Q: A phenylalanine on one helix of the target, a helix-turn-helix transcriptional regulator, lies against a cluster of hydrophobic side chains from our minibinder.

The target sequence is: MLLKSKSETKEKDEKETTVYSTETSYGKKLNLSPNEKLKLVDSLTPREKETFFILLGGYSLKEAAKKLNIRYSTVNTYQTAIYKKLNVNSRAELIINFRDLWEPREE

The starting binder is: SKKLKRLKRKNKRKIKRYTRRAKRRVKRALPKRRARRAKRKLRRLEKDYVRRLARAKSLAEARMLLLIARFMISIAVLKAIAKYQEAKKKAQQ

Backbone model:
Amino acid sequence: MLLKSKSETKEKDEKETTVYSTETSYGKKLNLSPNEKLKLVDSLTPREKETFFILLGGYSLKEAAKKLNIRYSTVNTYQTAIYKKLNVNSRAELIINFRDLWEPREE
Amino acid sequence: SKKLKRLKRKNKRKIKRYTRRAKRRVKRALPKRRARRAKRKLRRLEKDYVRRLARAKSLAEARMLLLIARFMISIAVLKAIAKYQEAKKKAQQ
């Protein structure tokens, strides 16, 4: 499955000043440089990174648990850690802030 | 199953190919010492994912391991290049 879902995102919320984040219809967009985002992702443990990738693909926690061959409660714990380390509060925020770190791949 | 074994072989070859491409990227972008370090990390990633792929019990798991491996290899390359560029910029100050 592709990491990147096509289209749809609308960045319409206007910033009035320089701030650390900007509100959008999908949640808060963090004002992070690509290197800053990379540092945050690099701070994840290997299993958290794998879970992060699956969450970016839009899979449910149940699907993630099955794909990683671990319990749902364990995936849920990883999601909580990922959100905390990456300063996001939802799947939508995760996607709008971190999907752009790598090129989409065709299989 | 036969399908699973065939997919594992195919995906093993793809992981090895992605790793080779990543090694070439770091060799071109980094000085020799940093390239060696990055290639060592890439080899560890390759070995880990090839081993996990061999143990996969379903087609879905085998497909997902390939995608995860490609992601992890990509992040490792980006990090190595970013660290070098940061260090180079600092040394010029």

How do they meet?

A: That residue is the target's Phe53. The binder's third helix runs across it toward target Leu38 and Asp42, while its second helix reaches target Glu50. All structures and shifts in binding here are computed, and none has been checked by experiment.

Q: Does mutating the binder's tyrosine 49 to histidine cost us anything in binding?

A: Yes, binding is predicted to fall. Tyr49, on the second helix, hydrogen-bonds to target Glu50. The shorter histidine may not reach that partner, but the variant has no reliable pose to show it.

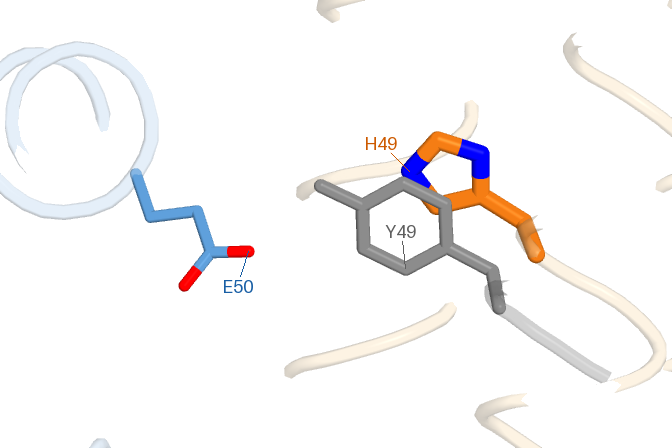
Tyrosine 49 to histidine beside target Glu50, with the old side chain gray, the new one orange and target residues blue. Here and below, any dashes link polar atoms that lie close in one sampled model; the discussion ignores those that don't recur across predictions.

Q: Gain, loss or no change from arginine 52 to histidine?

A: A predicted loss. Arg52, also on the second helix, forms a salt bridge with target Glu50, despite the nearby positive charge of target Arg47. Histidine is mostly neutral and probably gives up that bridge, though its placement is uncertain.

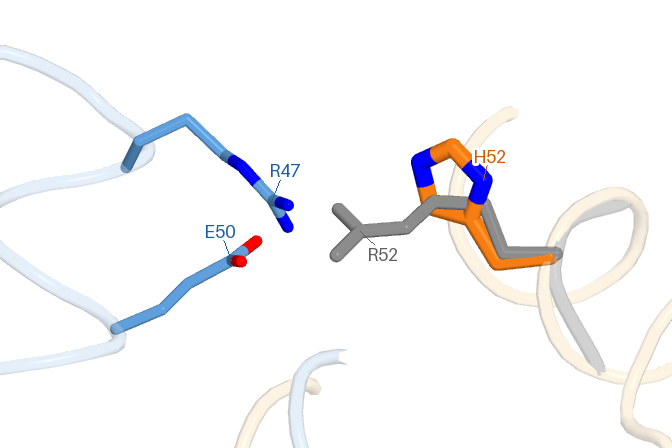
Arginine 52 to histidine, overlaid on the earlier pose, with target Arg47 and Glu50.

Q: Is the arginine 52 to tryptophan variant a poorer binder than the current lead?

A: Yes, poorer in the prediction, so the starting design remains the lead. No dependable pose emerges here either. Both replacements suggest that attraction to target Glu50 outweighs any repulsion from target Arg47.

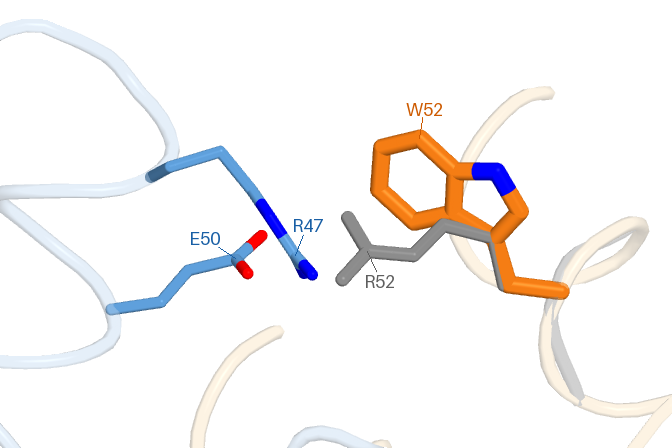
Arginine 52 to tryptophan, overlaid on the earlier pose, with target Arg47 and Glu50.

Q: Does leucine 66 to tyrosine cost any binding?

A: No, it gains predicted binding and becomes the current lead. Leu66, on the third helix, has no consistent contact with the target. Tyrosine lies against target Glu107 and hydrogen-bonds to it, so its longer reach and polar tip plausibly explain the gain.

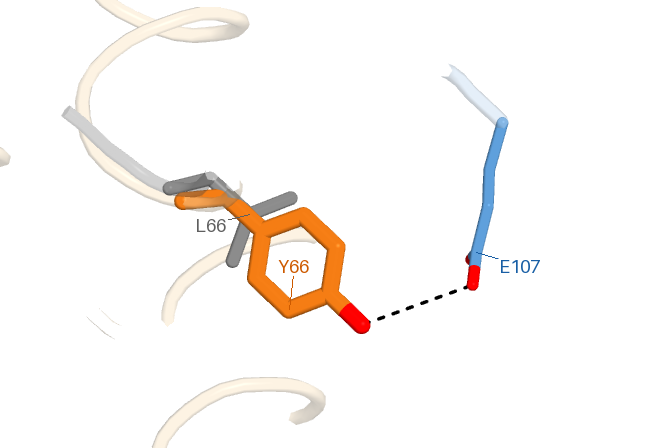
Leucine 66 to tyrosine, with target Glu107.

Q: Gain, loss or no change from leucine 78 to tryptophan?

A: A large computed gain, and it joins Tyr66 in the lead. Leu78, further along the third helix, touches only target Leu38. Tryptophan keeps that contact, spreads over target Asn35, Lys39 and Asp42, and hydrogen-bonds to Asn35. Binder Ile75 loses its contact with target Leu38, but the broad ring seems to more than compensate.

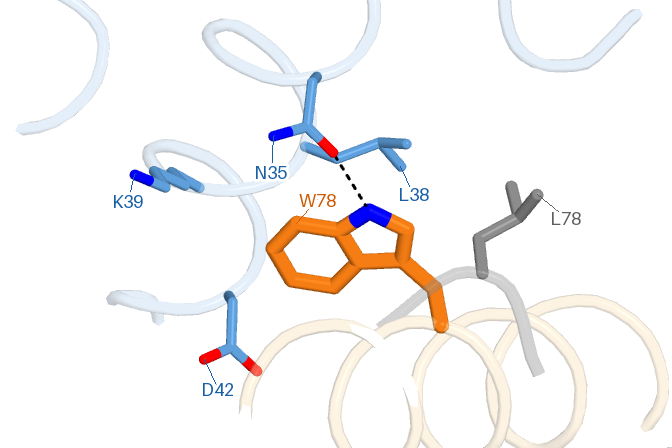
Leucine 78 to tryptophan, with target Asn35, Leu38, Lys39 and Asp42.

Q: Is the tyrosine 49 to asparagine variant a poorer binder than the current lead?

A: Yes, it is predicted to be far poorer. In the lead, Tyr49 both rests against target Glu50 and hydrogen-bonds to it. Asparagine can donate hydrogen bonds but may be too short for either job, although the pose is too uncertain to tell.

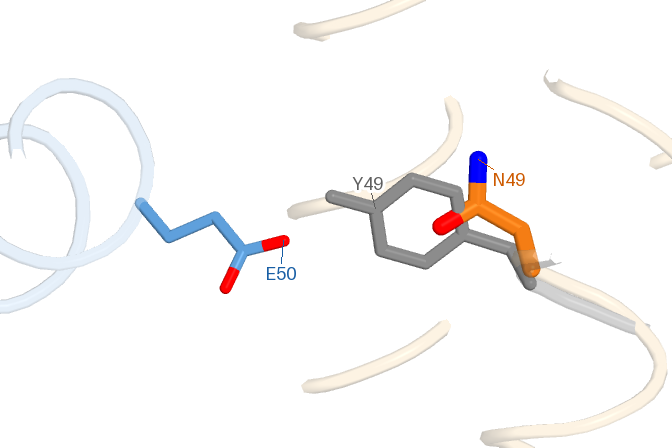
Tyrosine 49 to asparagine, superimposed on the earlier pose, with target Glu50.

Q: Do we give up any binding with isoleucine 68 to valine?

A: No, modelled binding holds about level, and the lead keeps isoleucine. Either side chain on the third helix sits against target Glu50, Phe53 and Ile54, so the extra methyl group appears dispensable. Binder Lys14 also picks up a contact with target Glu107, without evident benefit.

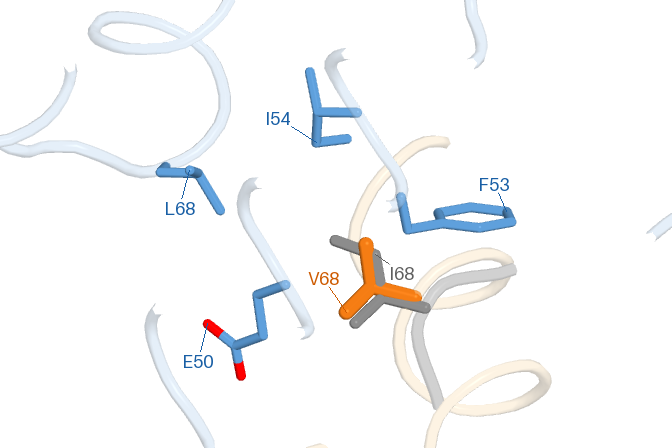
Isoleucine 68 to valine, with target Glu50, Phe53, Ile54 and Leu68.

Q: Gain, loss or no change from lysine 79 to isoleucine?

A: A predicted gain, which is carried forward. Lys79, on the third helix, touches target Asp42 and forms a salt bridge with it, whereas isoleucine nestles against both target Leu38 and Asp42. Binder Lys83 takes over the bridge, so the gain may come from adding hydrophobic contact while keeping a charge pair. Elsewhere, binder Met72 gains target Glu50 and binder Trp78 gains target Leu101, while binder Phe71 leaves target Lys49 and, along with binder Ile75, loses target Trp102.

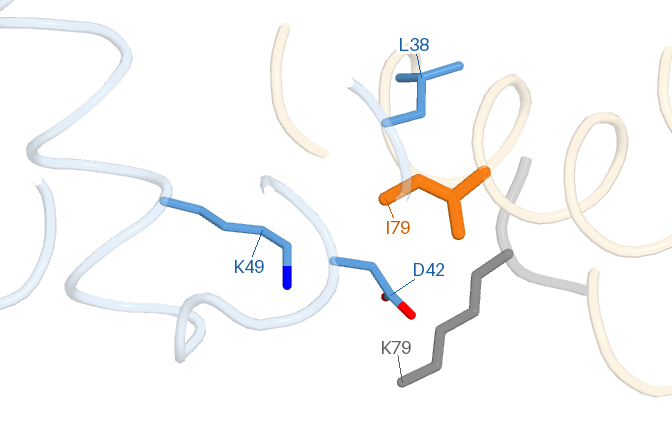
Lysine 79 to isoleucine, with target Leu38, Asp42 and Lys49.

Q: Does methionine 64 to lysine make a poorer binder than the current lead?

A: Yes, a much poorer one by prediction. Met64, early in the third helix, lies against target Ile54 and Lys67. The variant cannot be placed with confidence, but a positive charge would probably sit badly between a hydrophobic residue and another lysine.

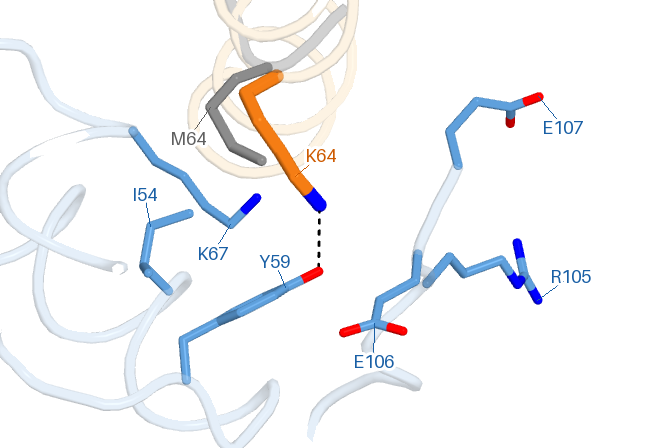
Methionine 64 to lysine, with target Ile54, Tyr59, Lys67, Arg105, Glu106 and Glu107.

Q: Does lysine 83 to aspartate cost us anything?

A: Yes, a great deal of predicted binding. Lys83, late in the third helix, pairs with target Asp42. Aspartate pairs with target Lys39 instead, as does binder Glu86, and binder Met72 loses target Glu50. The new bridges apparently cannot make up for putting a like charge near target Asp42 in place of its partner.

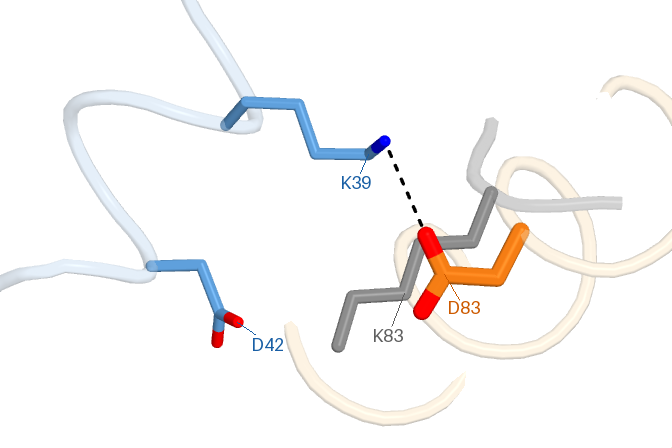
Lysine 83 to aspartate, with target Lys39 and Asp42.

Q: Gain, loss or no change from lysine 83 to asparagine?

A: A large computed loss. Asparagine only grazes target Asp42, and the salt bridge is gone, although binder Glu86 again pairs with target Lys39. Since asparagine is neutral, repulsion alone is unlikely to explain the losses at this position.

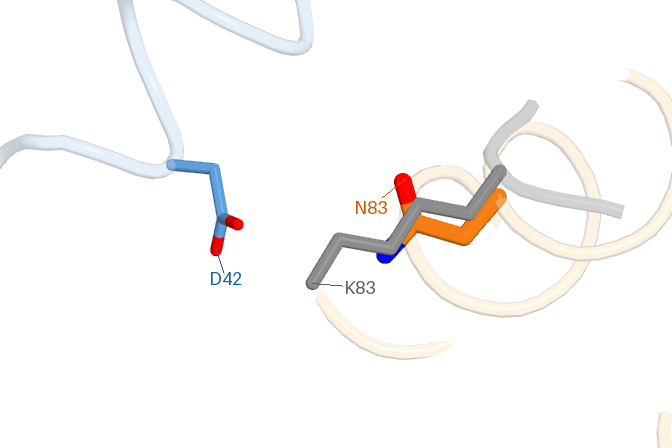
Lysine 83 to asparagine, with target Asp42.

Q: Is the leucine 67 to lysine variant a poorer binder than the current lead?

A: Yes, it is expected to bind less well. In the lead's third helix, Leu67 contacts target Phe53 and Arg105. Lysine keeps only Phe53, perhaps because its charge is unwelcome near the arginine.

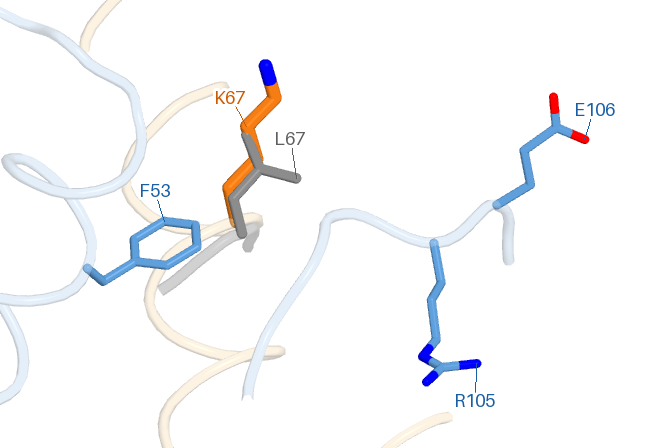
Leucine 67 to lysine, with target Phe53, Arg105 and Glu106.

Q: Is there a cost to arginine 63 to phenylalanine?

A: Yes, modelled binding drops. Neither side chain makes a lasting target contact from this spot on the third helix. The binder's pose shifts, but the contacts do not explain the loss.

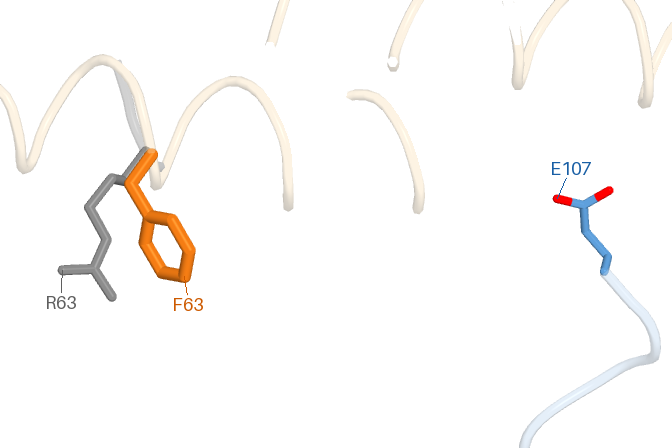
Arginine 63 to phenylalanine, with target Glu107.

Q: Gain, loss or no change from leucine 67 to alanine?

A: A predicted loss. Alanine still touches target Phe53 but no longer reaches target Arg105. Binder Phe71 gains target Lys49 and Trp102, and binder Glu86 bridges to target Lys39, without making up the difference. Taken with the lysine variant, this suggests the position needs both bulk and a nonpolar surface.

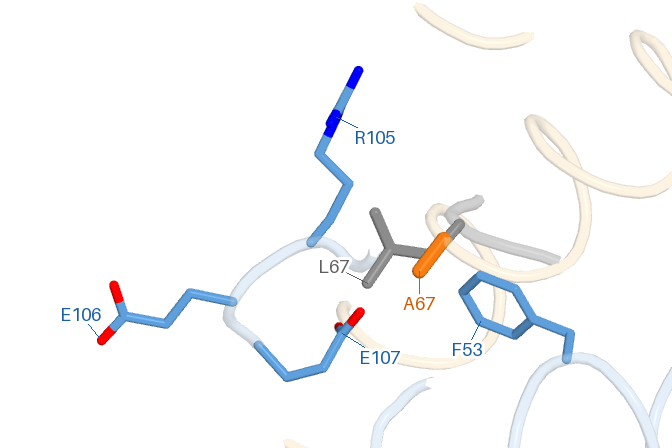
Leucine 67 to alanine, with target Phe53, Arg105, Glu106 and Glu107.

Q: Is the tyrosine 49 to lysine variant a poorer binder than the current lead?

A: Yes, far poorer as computed. Lysine could in principle pair with target Glu50, yet no trustworthy pose results. All the replacements here point to tyrosine's combination of ring packing and a well-placed hydroxyl as what suits that glutamate.

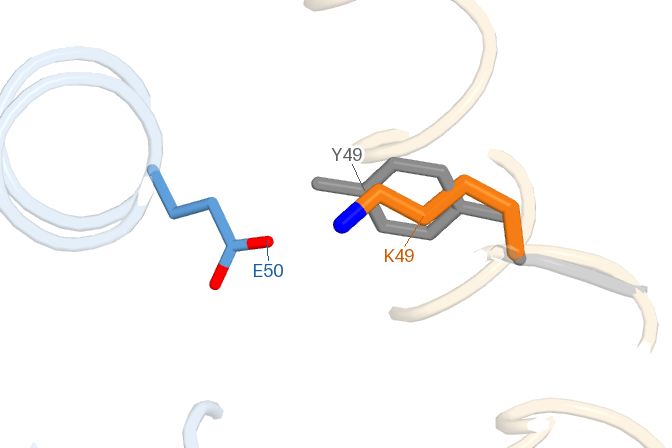
Tyrosine 49 to lysine, superimposed on the earlier pose, with target Glu50.

Q: Does lysine 83 to methionine cost any binding?

A: Yes, predicted binding falls steeply. Methionine is long and flexible like lysine, but it is uncharged and makes only glancing contact with target Asp42. The missing salt bridge is common to every replacement here, making it the likeliest cause.

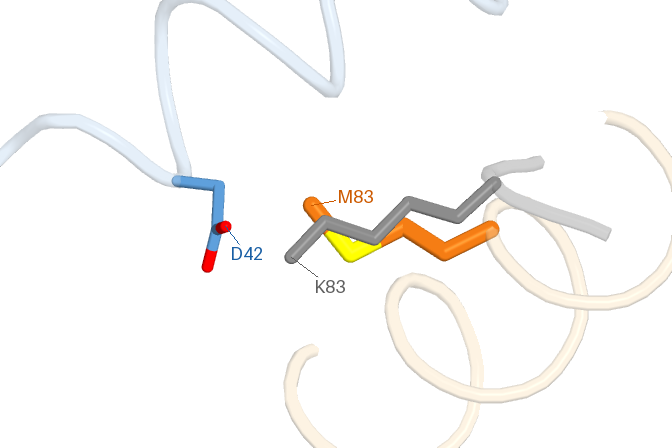
Lysine 83 to methionine, with target Asp42.

Q: Gain, loss or no change from methionine 64 to phenylalanine?

A: A large predicted loss. The ring keeps methionine's contacts with target Ile54 and Lys67 and adds target Leu68. However, the pose shifts, binder Ile68 loses target Ile54, and binder Trp78 loses target Leu101. A rigid ring may fit here only at the expense of packing elsewhere.

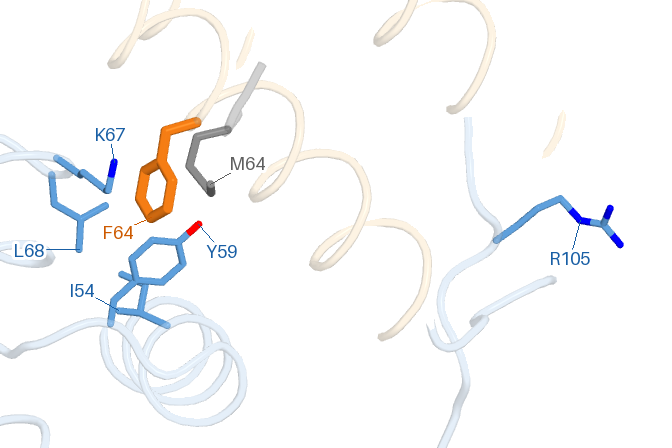
Methionine 64 to phenylalanine, with target Ile54, Tyr59, Lys67, Leu68 and Arg105.

Q: Does phenylalanine 71 to leucine give a poorer binder than the current lead?

A: Yes, it is expected to be much poorer. Phe71, midway along the third helix, rests against target Phe52 and Phe53. Leucine is hydrophobic but smaller and not aromatic, so it may fail to fill that space. Its own contacts are uncertain.

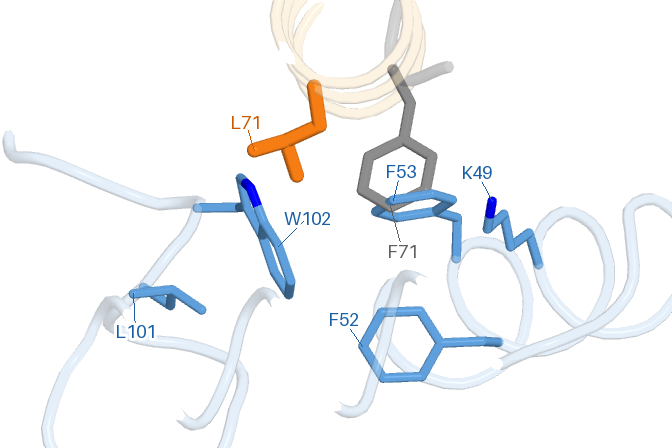
Phenylalanine 71 to leucine, with target Lys49, Phe52, Phe53, Leu101 and Trp102.

Q: Does phenylalanine 71 to tyrosine cost us anything?

A: Yes, computed binding drops sharply. Tyrosine keeps the ring that meets target Phe52 and Phe53 and adds only a hydroxyl. That group may be crowded, or buried without a partner, though there is no reliable pose to settle it.

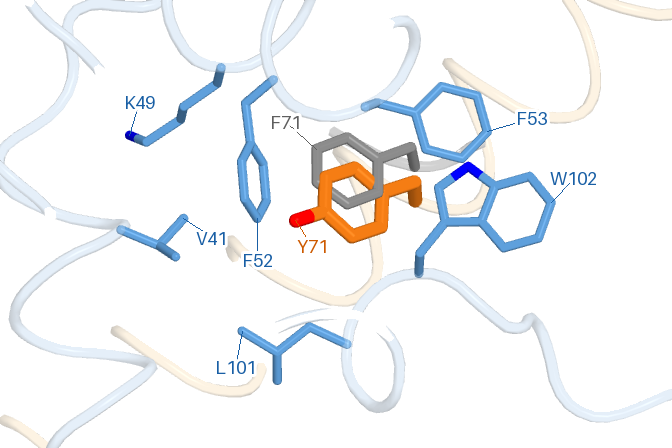
Phenylalanine 71 to tyrosine, with target Val41, Lys49, Phe52, Phe53, Leu101 and Trp102.

Q: Which design comes out best overall?

A: The one combining leucine 66 to tyrosine, leucine 78 to tryptophan and lysine 79 to isoleucine. It is predicted to bind far better than the start, and its interface is modelled with confidence.

Its sequence is: SKKLKRLKRKNKRKIKRYTRRAKRRVKRALPKRRARRAKRKLRRLEKDYVRRLARAKSLAEARMLYLIARFMISIAVWIAIAKYQEAKKKAQQ

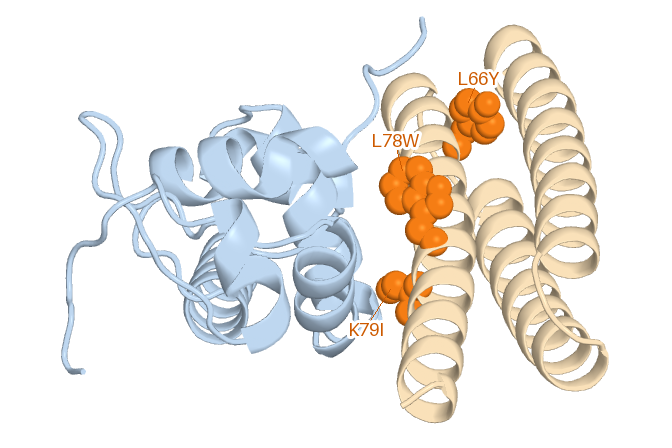
The whole final complex, with the target pale blue, the binder pale orange and the side chains that differ from the start as orange spheres.

Q: What does this target want from a binder?

A: The predictions favor a closely fitted hydrophobic patch around target Phe52, Phe53 and Ile54. On the binder, that means phenylalanine at 71, flexible methionine at 64, leucine at 67, and isoleucine or valine at 68. Near target Leu38, they favor a broad tryptophan at binder position 78 and isoleucine at 79. Tyrosine at 66 is also favored, although its contact with target Glu107 does not persist in the final model, nor does the hydrogen bond from binder Trp78 to target Asn35.

They also favor giving the target's acidic residues specific partners: binder Tyr49 and Arg52 for Glu50, and binder Lys83 for Asp42. They weigh against replacing those partners, putting lysine at binder position 64 or 67, shrinking 67 or 71, and adding a ring at 64 or a hydroxyl at 71.